Mutating a minibinder against a Bacillota nucleotide kinase

The site on this Bacillota nucleotide kinase posed a problem of mixed chemistry. Leucines and prolines offered nonpolar surface, but they lay among exposed backbone groups and charged side chains, which give up water reluctantly unless offered a polar partner. A 76-residue helical minibinder had to accommodate both. All structures and changes in binding described here were computed, and none was measured.

Target sequence: MSMKHLYVISGAMGVGKTAVCQQLKPLLAPCAFLDGDWCWNMEPFTVNKENRTMVMGHIQYLLRGFLQNSGYENVIFCWVLHQEGIWRDLLTELSGLSFALHPITLTCTPDTLFQRLSADIDQGRRKRDVLLRSRSYLPLFHGLPTVKIPTDGRTPQQVARMILQTPPKDPFP

Starting binder sequence: GEDEDEDEDDYDEDYYTIEELIEDFEEAFENFIKAFEQIIKNSKNPEELEEGLEYLLEWFLSFVKFMFKQMIKFLK

The two are predicted to dock like this:
């Protein structure tokens, strides 16, 4: 009866995806929220082809379950999603389901990213490595065929309300 | 586990190596090229293209400034 909506929130580590999604959740009730990083909870933390395939499969399984559940009108998913190919793989497995897609990328300037990451001050090269990785990926996000929402100078609540105003979009017509 | 700063003293011998800087610059340049291609491919009008290219330029200049700061730390 009612149209379901899937909000996919991409962006660099440190851009504020989780904080924004936490504010978005009550605004989109009834909803389910999945953070893709929750599917990377293993020890040791090992990134390889087998694990990437397994984690993508888990994410797709969970998203299908939420989208098929009659109790949710909205589903929120956040993950880095810096490459078009990852977007295509994710969405291809959902193509048989009926929902309106909101493909959103949170963006910020390098200075804003540094400011936000500095709140998680750690000592030594671990802080430097995080800054380099997030900073290195920033330009890739602007090129995605998604709705860009700049976060510079905005609170997570303000960004969440901007997301509410986005129309559905097919990023790969 | 316990984090001990003393265990990281081996890294202090060459805390910011030239090799690390070169690797980061190479990665950033590859991402710059990919972003440039994607902006051209995905922009729907001149305004989006201009905005994307201006962002890309701003990002790259910010990265070069960052690299200069790291190089200065080597020269002490």
């Amino acid at each position: 009866m009612s149209m379901k909506h899937l909000y996919v929130i991409s962006g660099a580590m440190g851009v504020g995806k989780t904080a924004v999604c936490q504010q978005l959740k009550p605004l989109l009730a009834p909803c389910a929220f999945l953070d893709g990083d929750w599917c990377w909870n293993m020890e040791p933390f090992t990134v390889n082809k087998e694990n990437r395939t397994m984690v993508m499969g888990h994410i797709q399984y969970l998203l299908r379950g939420f989208l098929q559940n009659s109790g949710y009108e909205n589903v929120i998913f956040c993950w880095v999603l810096h490459q078009e190919g990852i977007w295509r793989d994710l969405l291809t497995e959902l193509s048989g389901l009926s929902f309106a897609l909101h493909p959103i990328t949170l963006t910020c300037t390098p200075d804003t990213l540094f400011q936000r990451l500095s709140a998680d001050i750690d000592q030594g090269r671990r802080k430097r490595d995080v800054l380099l990785r997030s900073r290195s990926y920033l330009p890739l996000f602007h090129g995605l065929p998604t709705v860009k929402i700049p976060t510079d100078g905005r609170t997570p609540q303000q960004v969440a309300r901007m997301i509410l105003q986005t129309p559905p979009k097919d990023p790969f017509p | 586990g316990e984090d001990e700063d003393e265990d990281e003293d081996d890294y202090d011998e060459d805390y910011y190596t030239i090799e690390e800087l070169i690797e980061d610059f190479e990665e950033a340049f590859e991402n710059f090229i990919k972003a440039f291609e994607q902006i051209i491919k995905n922009s729907k009008n001149p305004e989006e293209l201009e905005e994307g290219l201006e962002y890309l330029l701003e990002w790259f200049l910010s990265f070069v400034k960052f690299m200069f700061k790291q190089m200065i730390k080597f020269l002490k």

In the starting model, binder helix 2 ran from target Arg128 past Ser136, Pro139 and Leu140 to Pro145, while helix 3 lay against target Leu132, Arg135, Pro139 and His142. All mutations were in the binder. Each mutant was built on and compared with the parent sequence, meaning the best design up to that point.

1. The binder bearing p.Glu8Gln, p.Asn42Thr and p.Phe63Leu was predicted to underperform the parent sequence. It had no reliable docked position, so its contacts could not be read. In the parent, Asn42 on helix 2 hydrogen-bonded to the backbone of target Gly143 and rested on Pro145, whereas Glu8 had no lasting contact and Phe63 only grazed target Arg135. Short, branched threonine may have missed that backbone bond.

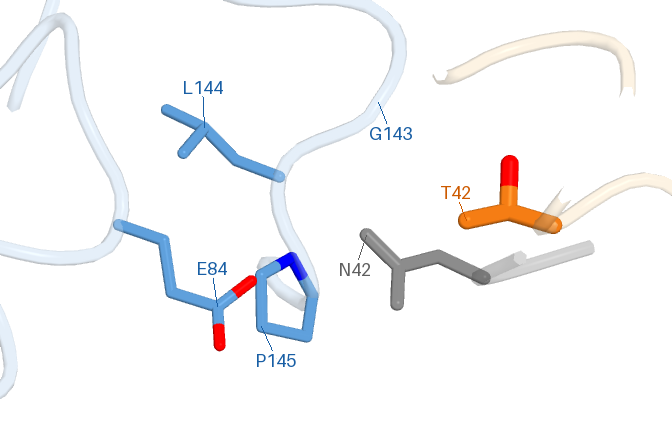
The p.Asn42Thr site near target Glu84, Gly143 and Pro145, with the old side chain in gray, the new one in orange and target residues in blue. These views use one predicted model apiece and draw its polar contacts as dashes; only those that persist from model to model count as bonds in the text.

2. Predicted binding by the p.Asn42Tyr, p.Trp59Tyr mutant resembled that of the parent sequence, which was retained. Tyr42 stayed on target Pro145 and exchanged the Gly143 bond for one to Glu84. On helix 3, Tyr59 preserved tryptophan's hydrogen bond to the target Arg135 backbone and its packing on Leu138 and Pro139. Binder Tyr16 gained contact with target Leu132, while Tyr55 lost its bond to the Cys108 backbone. Gains and losses may have cancelled.

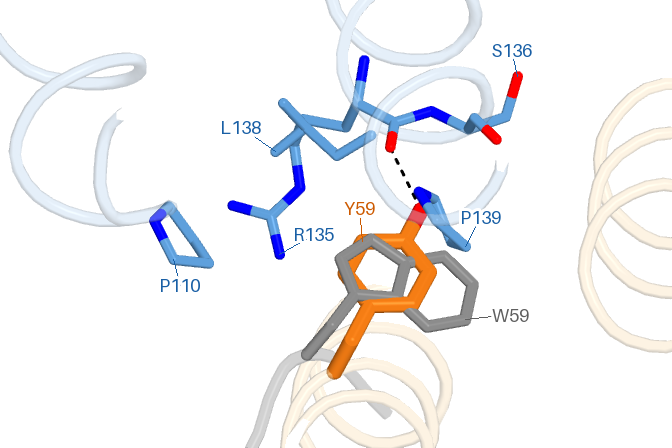
The p.Trp59Tyr site with target Arg135, Leu138 and Pro139.

3. With p.Asn31Leu and p.Gly52Leu, the modelled interaction was severely undermined. No dependable complex emerged. Asn31, midway along helix 2, had hydrogen-bonded to the target Ser136 backbone while leaning on Leu140, and a leucine side chain cannot make that bond. Leucine at 52 also added bulk where glycine had skimmed target His142, so either mutation could have been responsible.

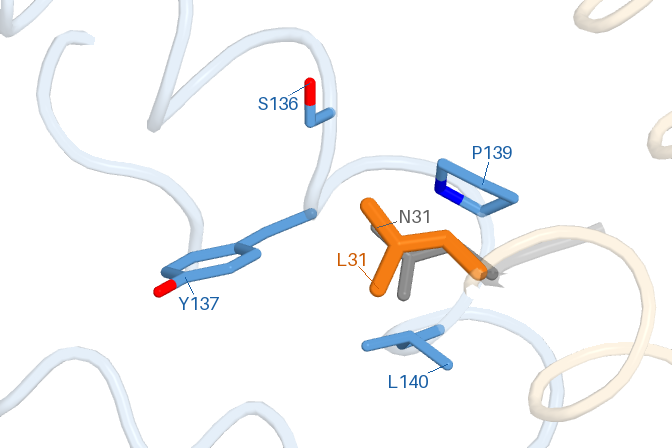
The p.Asn31Leu site with target Ser136, Pro139 and Leu140.

4. p.Tyr11Trp and p.Asn42Met: predicted binding deteriorated versus the parent sequence. The binder's placement was again uncertain. Tyr11, in a loop, had only brushed target Arg128. Methionine could offer nonpolar surface to target Pro145 but no hydrogen-bond donor, which both asparagine and tyrosine had supplied at 42.

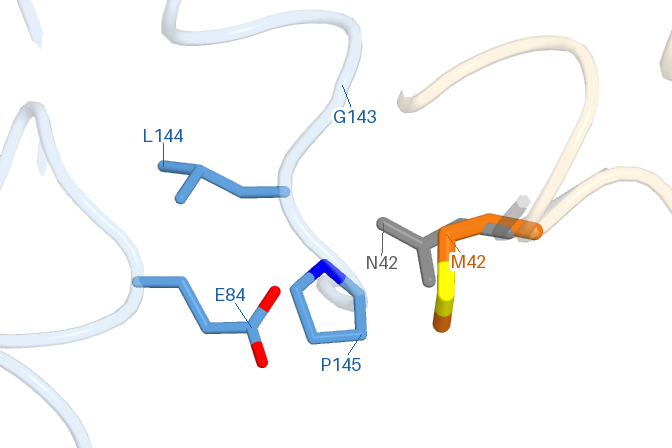
The p.Asn42Met site with target Glu84, Gly143 and Pro145.

5. The binder bearing p.Asp3Tyr and p.Lys44Glu was predicted to outperform the parent sequence, and it became the new parent. Lys44, in the loop after helix 2, had had no steady partner, but Glu44 formed a salt bridge with target Lys169. Position 3 stayed off the target, and binder Tyr55 lost its Cys108 bond. Reversing the charge near a target lysine was the likelier source of the gain, though it was not tested alone.

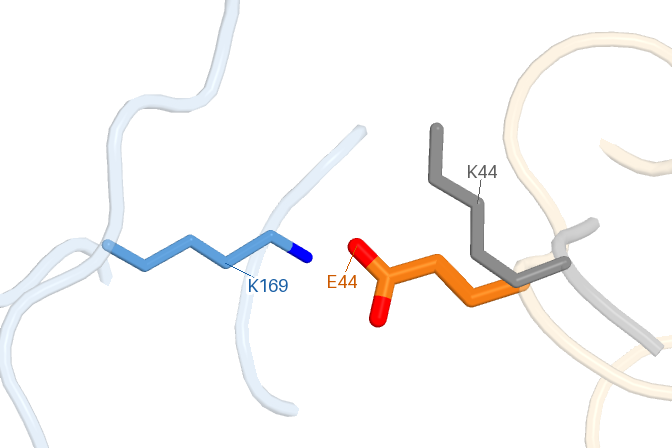
The p.Lys44Glu site with target Lys169.

6. Predicted binding by the p.Asp12Asn, p.Asn31Arg mutant trailed far behind that of the parent sequence. The binder found no convincing position. Loop residue Asp12 had made no lasting contact, which pointed to position 31. Arginine can donate hydrogen bonds, but it may have been too long for the place asparagine occupied against target Ser136 and Leu140.

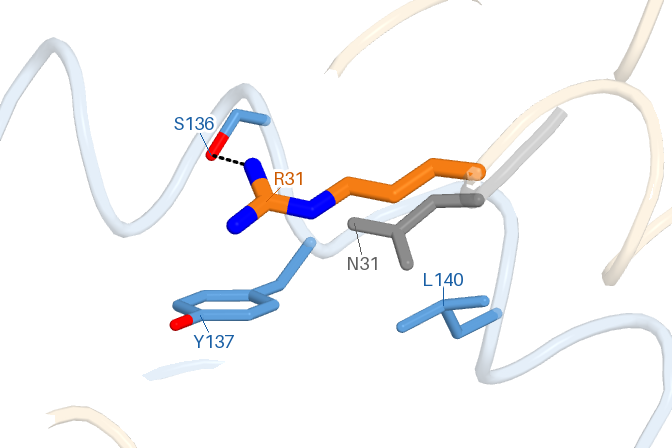
The p.Asn31Arg site with target Ser136, Tyr137 and Leu140.

7. With p.Glu8His, p.Asp12Trp and p.Lys41Asn, the computed interaction was undermined. His8 removed a like-charge approach to target Asp122, and Trp12 merely grazed target Lys127. On helix 2, the shorter, neutral Asn41 gave up lysine's salt bridge with target Glu84. That loss plausibly outweighed the small changes near the N-terminus.

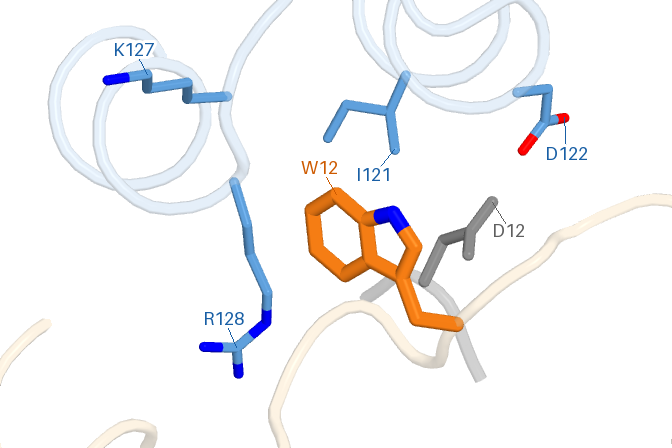
The p.Asp12Trp site with target Asp122, Lys127 and Arg128.

8. p.Tyr11Asp, p.Tyr55Phe and p.Trp59Tyr: predicted binding improved over the parent sequence, and all three were carried forward. The binder shifted. Phe55 on helix 3 kept tyrosine's contacts with target Pro110 and His142 and added Leu138 and Pro139. Tyr59 held the Arg135 backbone bond and both prolines, packing on Arg135 in place of Leu138. Asp11 had no steady partner, binder Asp24 gained target Leu132, and binder Leu56 left Pro139. With its Cys108 bond already gone, the hydroxyl at 55 was probably dispensable, and a plain ring may have suited this nonpolar patch better.

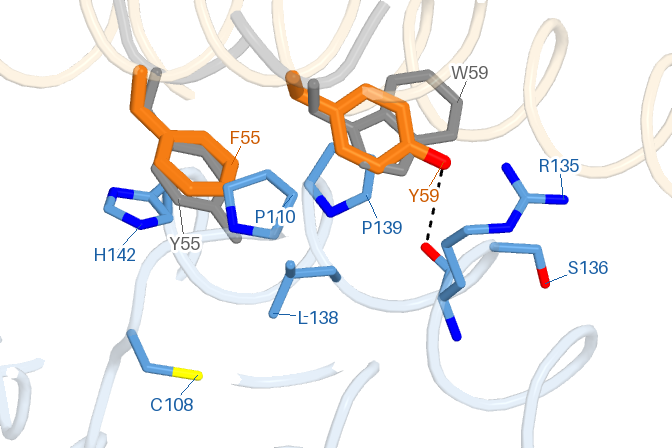
The p.Trp59Tyr and p.Tyr55Phe sites with target Pro110, Arg135, Leu138, Pro139 and His142.

9. The binder bearing p.Glu20Trp, p.Glu44Asp and p.Glu58Leu was predicted to underperform the parent sequence by a wide margin. Trp20 on helix 2 lay against target Arg128 but could not replace glutamate's salt bridge, and the shorter Asp44 no longer paired with target Lys169. Leu58 kept target Pro110 but not Thr109. As the binder moved, Tyr15 and Tyr16 also let go of Arg128. Losing charge pairs at both ends of the interface was the probable cost.

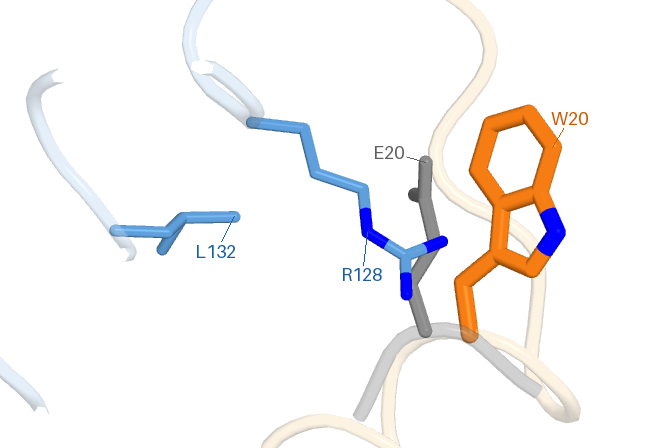
The p.Glu20Trp site with target Arg128 and Leu132.

10. Predicted binding by the p.Glu13Val, p.Tyr16Trp, p.Gln38Ser mutant fell far short of that of the parent sequence. Loop residue Trp16 still packed on target Arg128 and Leu132, Ser38 on helix 2 still met target Gly143, and position 13 remained unengaged. The binder shifted, but these largely preserved contacts did not explain the drop.

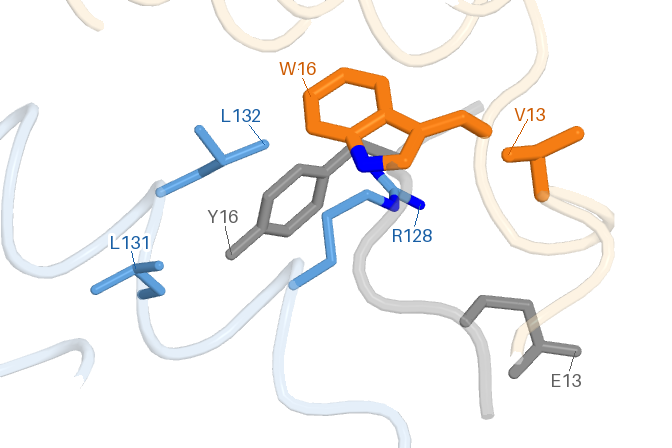
The p.Tyr16Trp and p.Glu13Val sites with target Arg128, Leu131 and Leu132.

11. With p.Tyr16Ile, p.Glu27Leu and p.Phe55Pro, the modelled interaction was greatly weakened. Ile16 only skimmed the target residues that tyrosine had covered, while Leu27 retained target Ser136. Pro55 abandoned target Pro110, Leu138 and Pro139 and scarcely reached His142. The binder shifted, and Asn42 lost its Gly143 bond. Two aromatic rings were gone, and proline, lacking a backbone NH, may also have distorted helix 3.

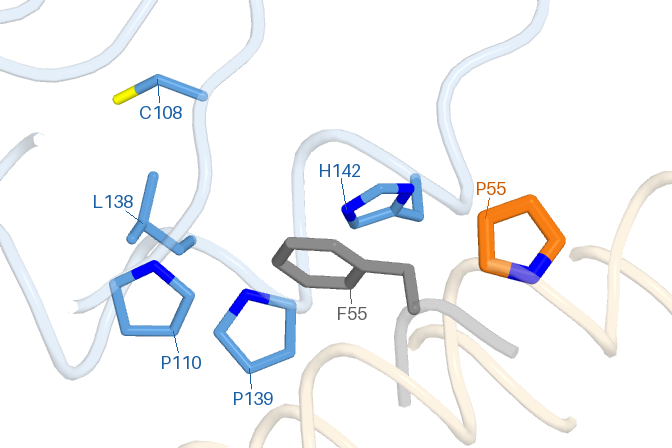
The p.Phe55Pro site with target Pro110, Leu138, Pro139 and His142.

12. p.Tyr16Met, p.Asp24Leu and p.Asn31His: predicted binding declined versus the parent sequence. Unlike the leucine and arginine mutants at 31, this one docked, with His31 keeping the target Ser136 backbone bond and adding packing on Ser136 and Tyr137. Met16 and Leu24 both touched target Leu132, but Met16 left Arg128, and binder Glu20 lost its salt bridge there. The loosened hold on Arg128 seemed a likelier cause than histidine.

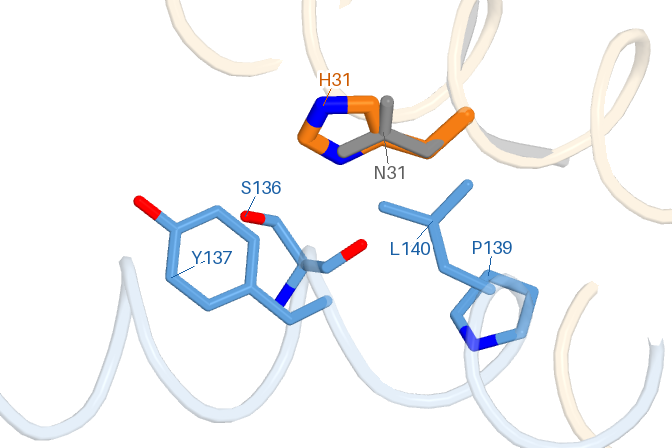
The p.Asn31His site with target Ser136, Tyr137 and Leu140.

13. The binder bearing p.Glu27Asp, p.Glu44Leu and p.Tyr59Glu was expected to underperform the parent sequence. Asp27 lost target Ser136, and Leu44 lost Lys169. Glu59 formed a salt bridge with target Arg135, but surrendered tyrosine's backbone bond and its packing on Pro110. In the shifted complex, binder Tyr15 and Tyr16 came away from Arg128. The new charge pair apparently did not repay these losses.

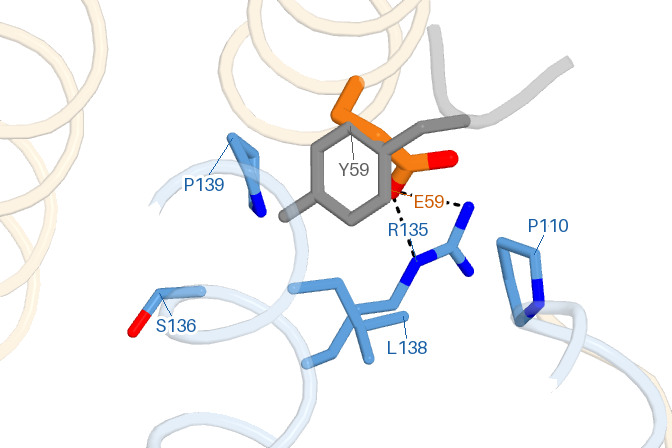
The p.Tyr59Glu site with target Pro110, Arg135 and Pro139.

14. Computed binding by the p.Glu20Asp, p.Glu44Leu mutant lagged far behind that of the parent sequence. Asp20 kept the negative charge but, one methylene shorter, made no steady contact with target Arg128. Leu44 only brushed Lys169. The binder moved, and Tyr15, Tyr16 and Asp24 lost contacts with target Arg128 or Leu132. Since mutant 13 also carried Leu44 and fell less, reach at position 20 probably mattered.

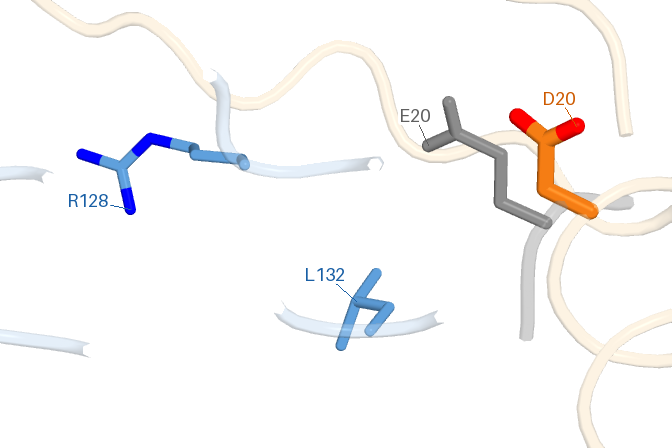
The p.Glu20Asp site with target Arg128 and Leu132.

15. With p.Glu20Arg, p.Glu44Phe and p.Tyr59Phe, the predicted interaction was badly undermined. Arg20 paired with target Asp129 instead of Arg128 and sat near the like charge of Arg133. Phe44 packed on target Lys169 without a salt bridge. Phe59 still covered target Pro110 and Pro139 but had no hydroxyl for the Arg135 backbone. The binder shifted, and Tyr3 met target Trp40 and Phe45, which seemingly did not offset three lost polar interactions.

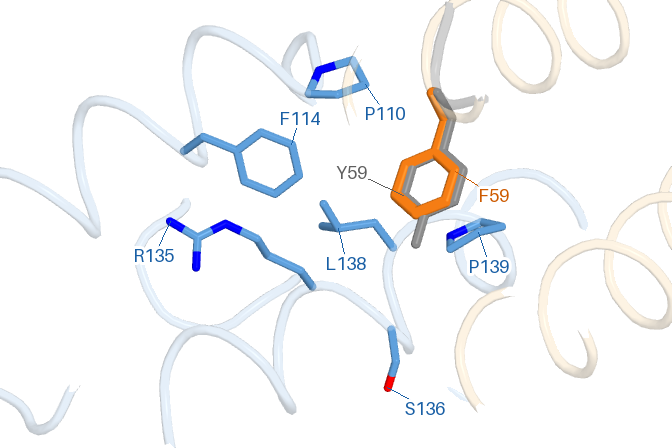
The p.Tyr59Phe site with target Pro110, Arg135, Leu138 and Pro139.

16. p.Glu13Leu, p.Lys34Ile and p.Ala35Met: predicted binding deteriorated sharply versus the parent sequence. No credible docked arrangement was found. Glu13 had lacked a steady partner, but on helix 2 Lys34 had lain on target Leu140 and Ala35 on Pro139. Methionine may have overfilled a space suited to a methyl group, and branched isoleucine may have fitted less well than flexible lysine.

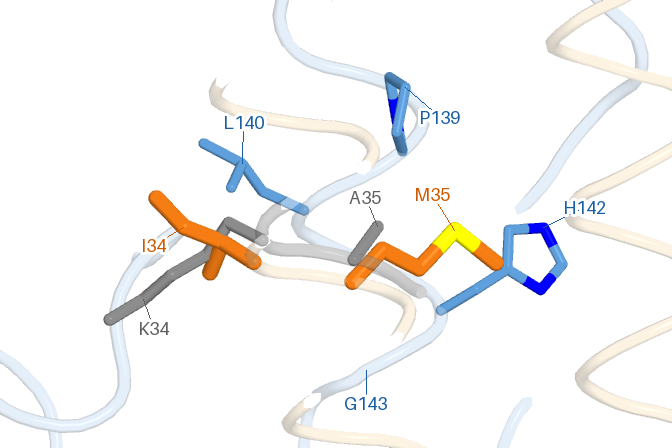
The p.Ala35Met and p.Lys34Ile sites with target Pro139 and Leu140.

17. The binder bearing p.Ala35Pro, p.Ile39Tyr and p.Glu44Lys was predicted to perform far below the parent sequence. Its position could not be established. Proline risked kinking helix 2 where it crossed target Pro139, and tyrosine added bulk where Ile39 had met His142. Lys44 removed the acidic partner of target Lys169, but the starting design had docked with that lysine, so the helix mutations were more suspect.

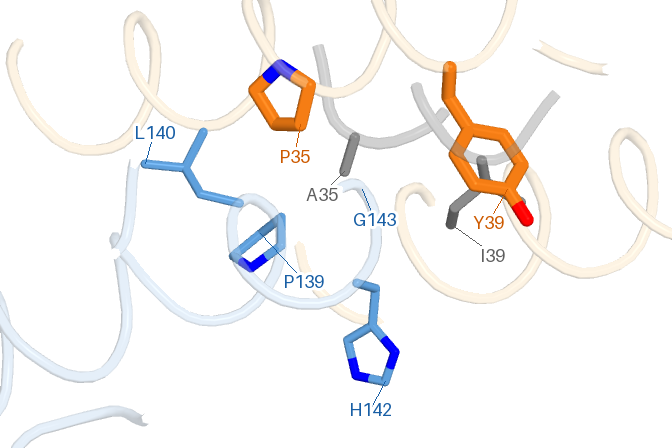
The p.Ala35Pro and p.Ile39Tyr sites with target Pro139 and His142.

18. Predicted binding by the p.Asp9Phe, p.Ala28Ser, p.Asn42Tyr mutant surpassed that of the parent sequence, and all three mutations were kept. Asn42 had by then been bonding to target Glu84 as well as the Gly143 backbone. Tyr42 gave up Gly143, hydrogen-bonded to Glu84 and Arg88, and packed on Glu84 and Pro145. Phe9 made no steady contact, Ser28 touched target Ser136 more lightly than alanine had, and Glu44 lost its salt bridge. A hydroxyl able to both donate and accept plausibly suited the oppositely charged target pair, although the tyrosine was not tested alone and mutant 2, which also carried it, had shown no gain.

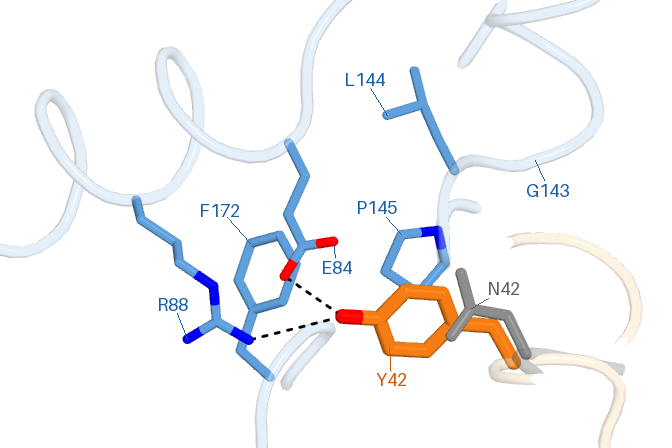
The p.Asn42Tyr site with target Glu84, Arg88, Gly143 and Pro145.

Mutant 18 was the best design overall, with a confidently modelled interface and predicted binding far better than the start. It carried p.Asp3Tyr, p.Asp9Phe, p.Tyr11Asp, p.Ala28Ser, p.Asn42Tyr, p.Lys44Glu, p.Tyr55Phe and p.Trp59Tyr.

Final binder sequence: GEYEDEDEFDDDEDYYTIEELIEDFEESFENFIKAFEQIIKYSENPEELEEGLEFLLEYFLSFVKFMFKQMIKFLK

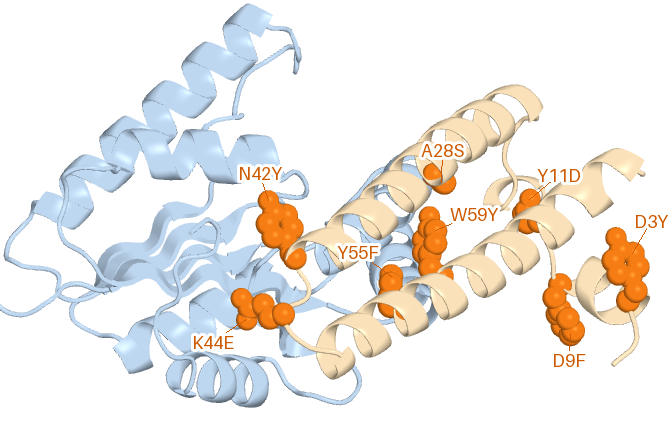
The whole final complex, with the target in pale blue, the binder in pale orange and side chains that differ from the start as orange spheres.

Because mutations came in groups, each positional preference remained an inference. At the centre of the site, the predictions favored binder Phe55 against target Pro110, Leu138, Pro139 and His142, and beside it Tyr59, an aromatic ring able to donate a bond to the target Arg135 backbone. On helix 2, they favored a compact hydrogen-bonding residue at 31 for the target Ser136 backbone, a small alanine at 35 over Pro139, and retention of Lys34, Gln38 and Ile39.

At one end, the predictions favored the full reach of binder Glu20 toward target Arg128, supported by Tyr16 on Arg128 and Leu132. At the other, they favored Tyr42 between target Glu84 and Arg88, and more tentatively Lys41 and Glu44, whose salt bridges were absent from the final model. They disfavored prolines in the contacting helices, extra bulk at 35, shortened or reversed charges at 20, and nonpolar replacements for side chains that had supplied a hydrogen bond or salt bridge.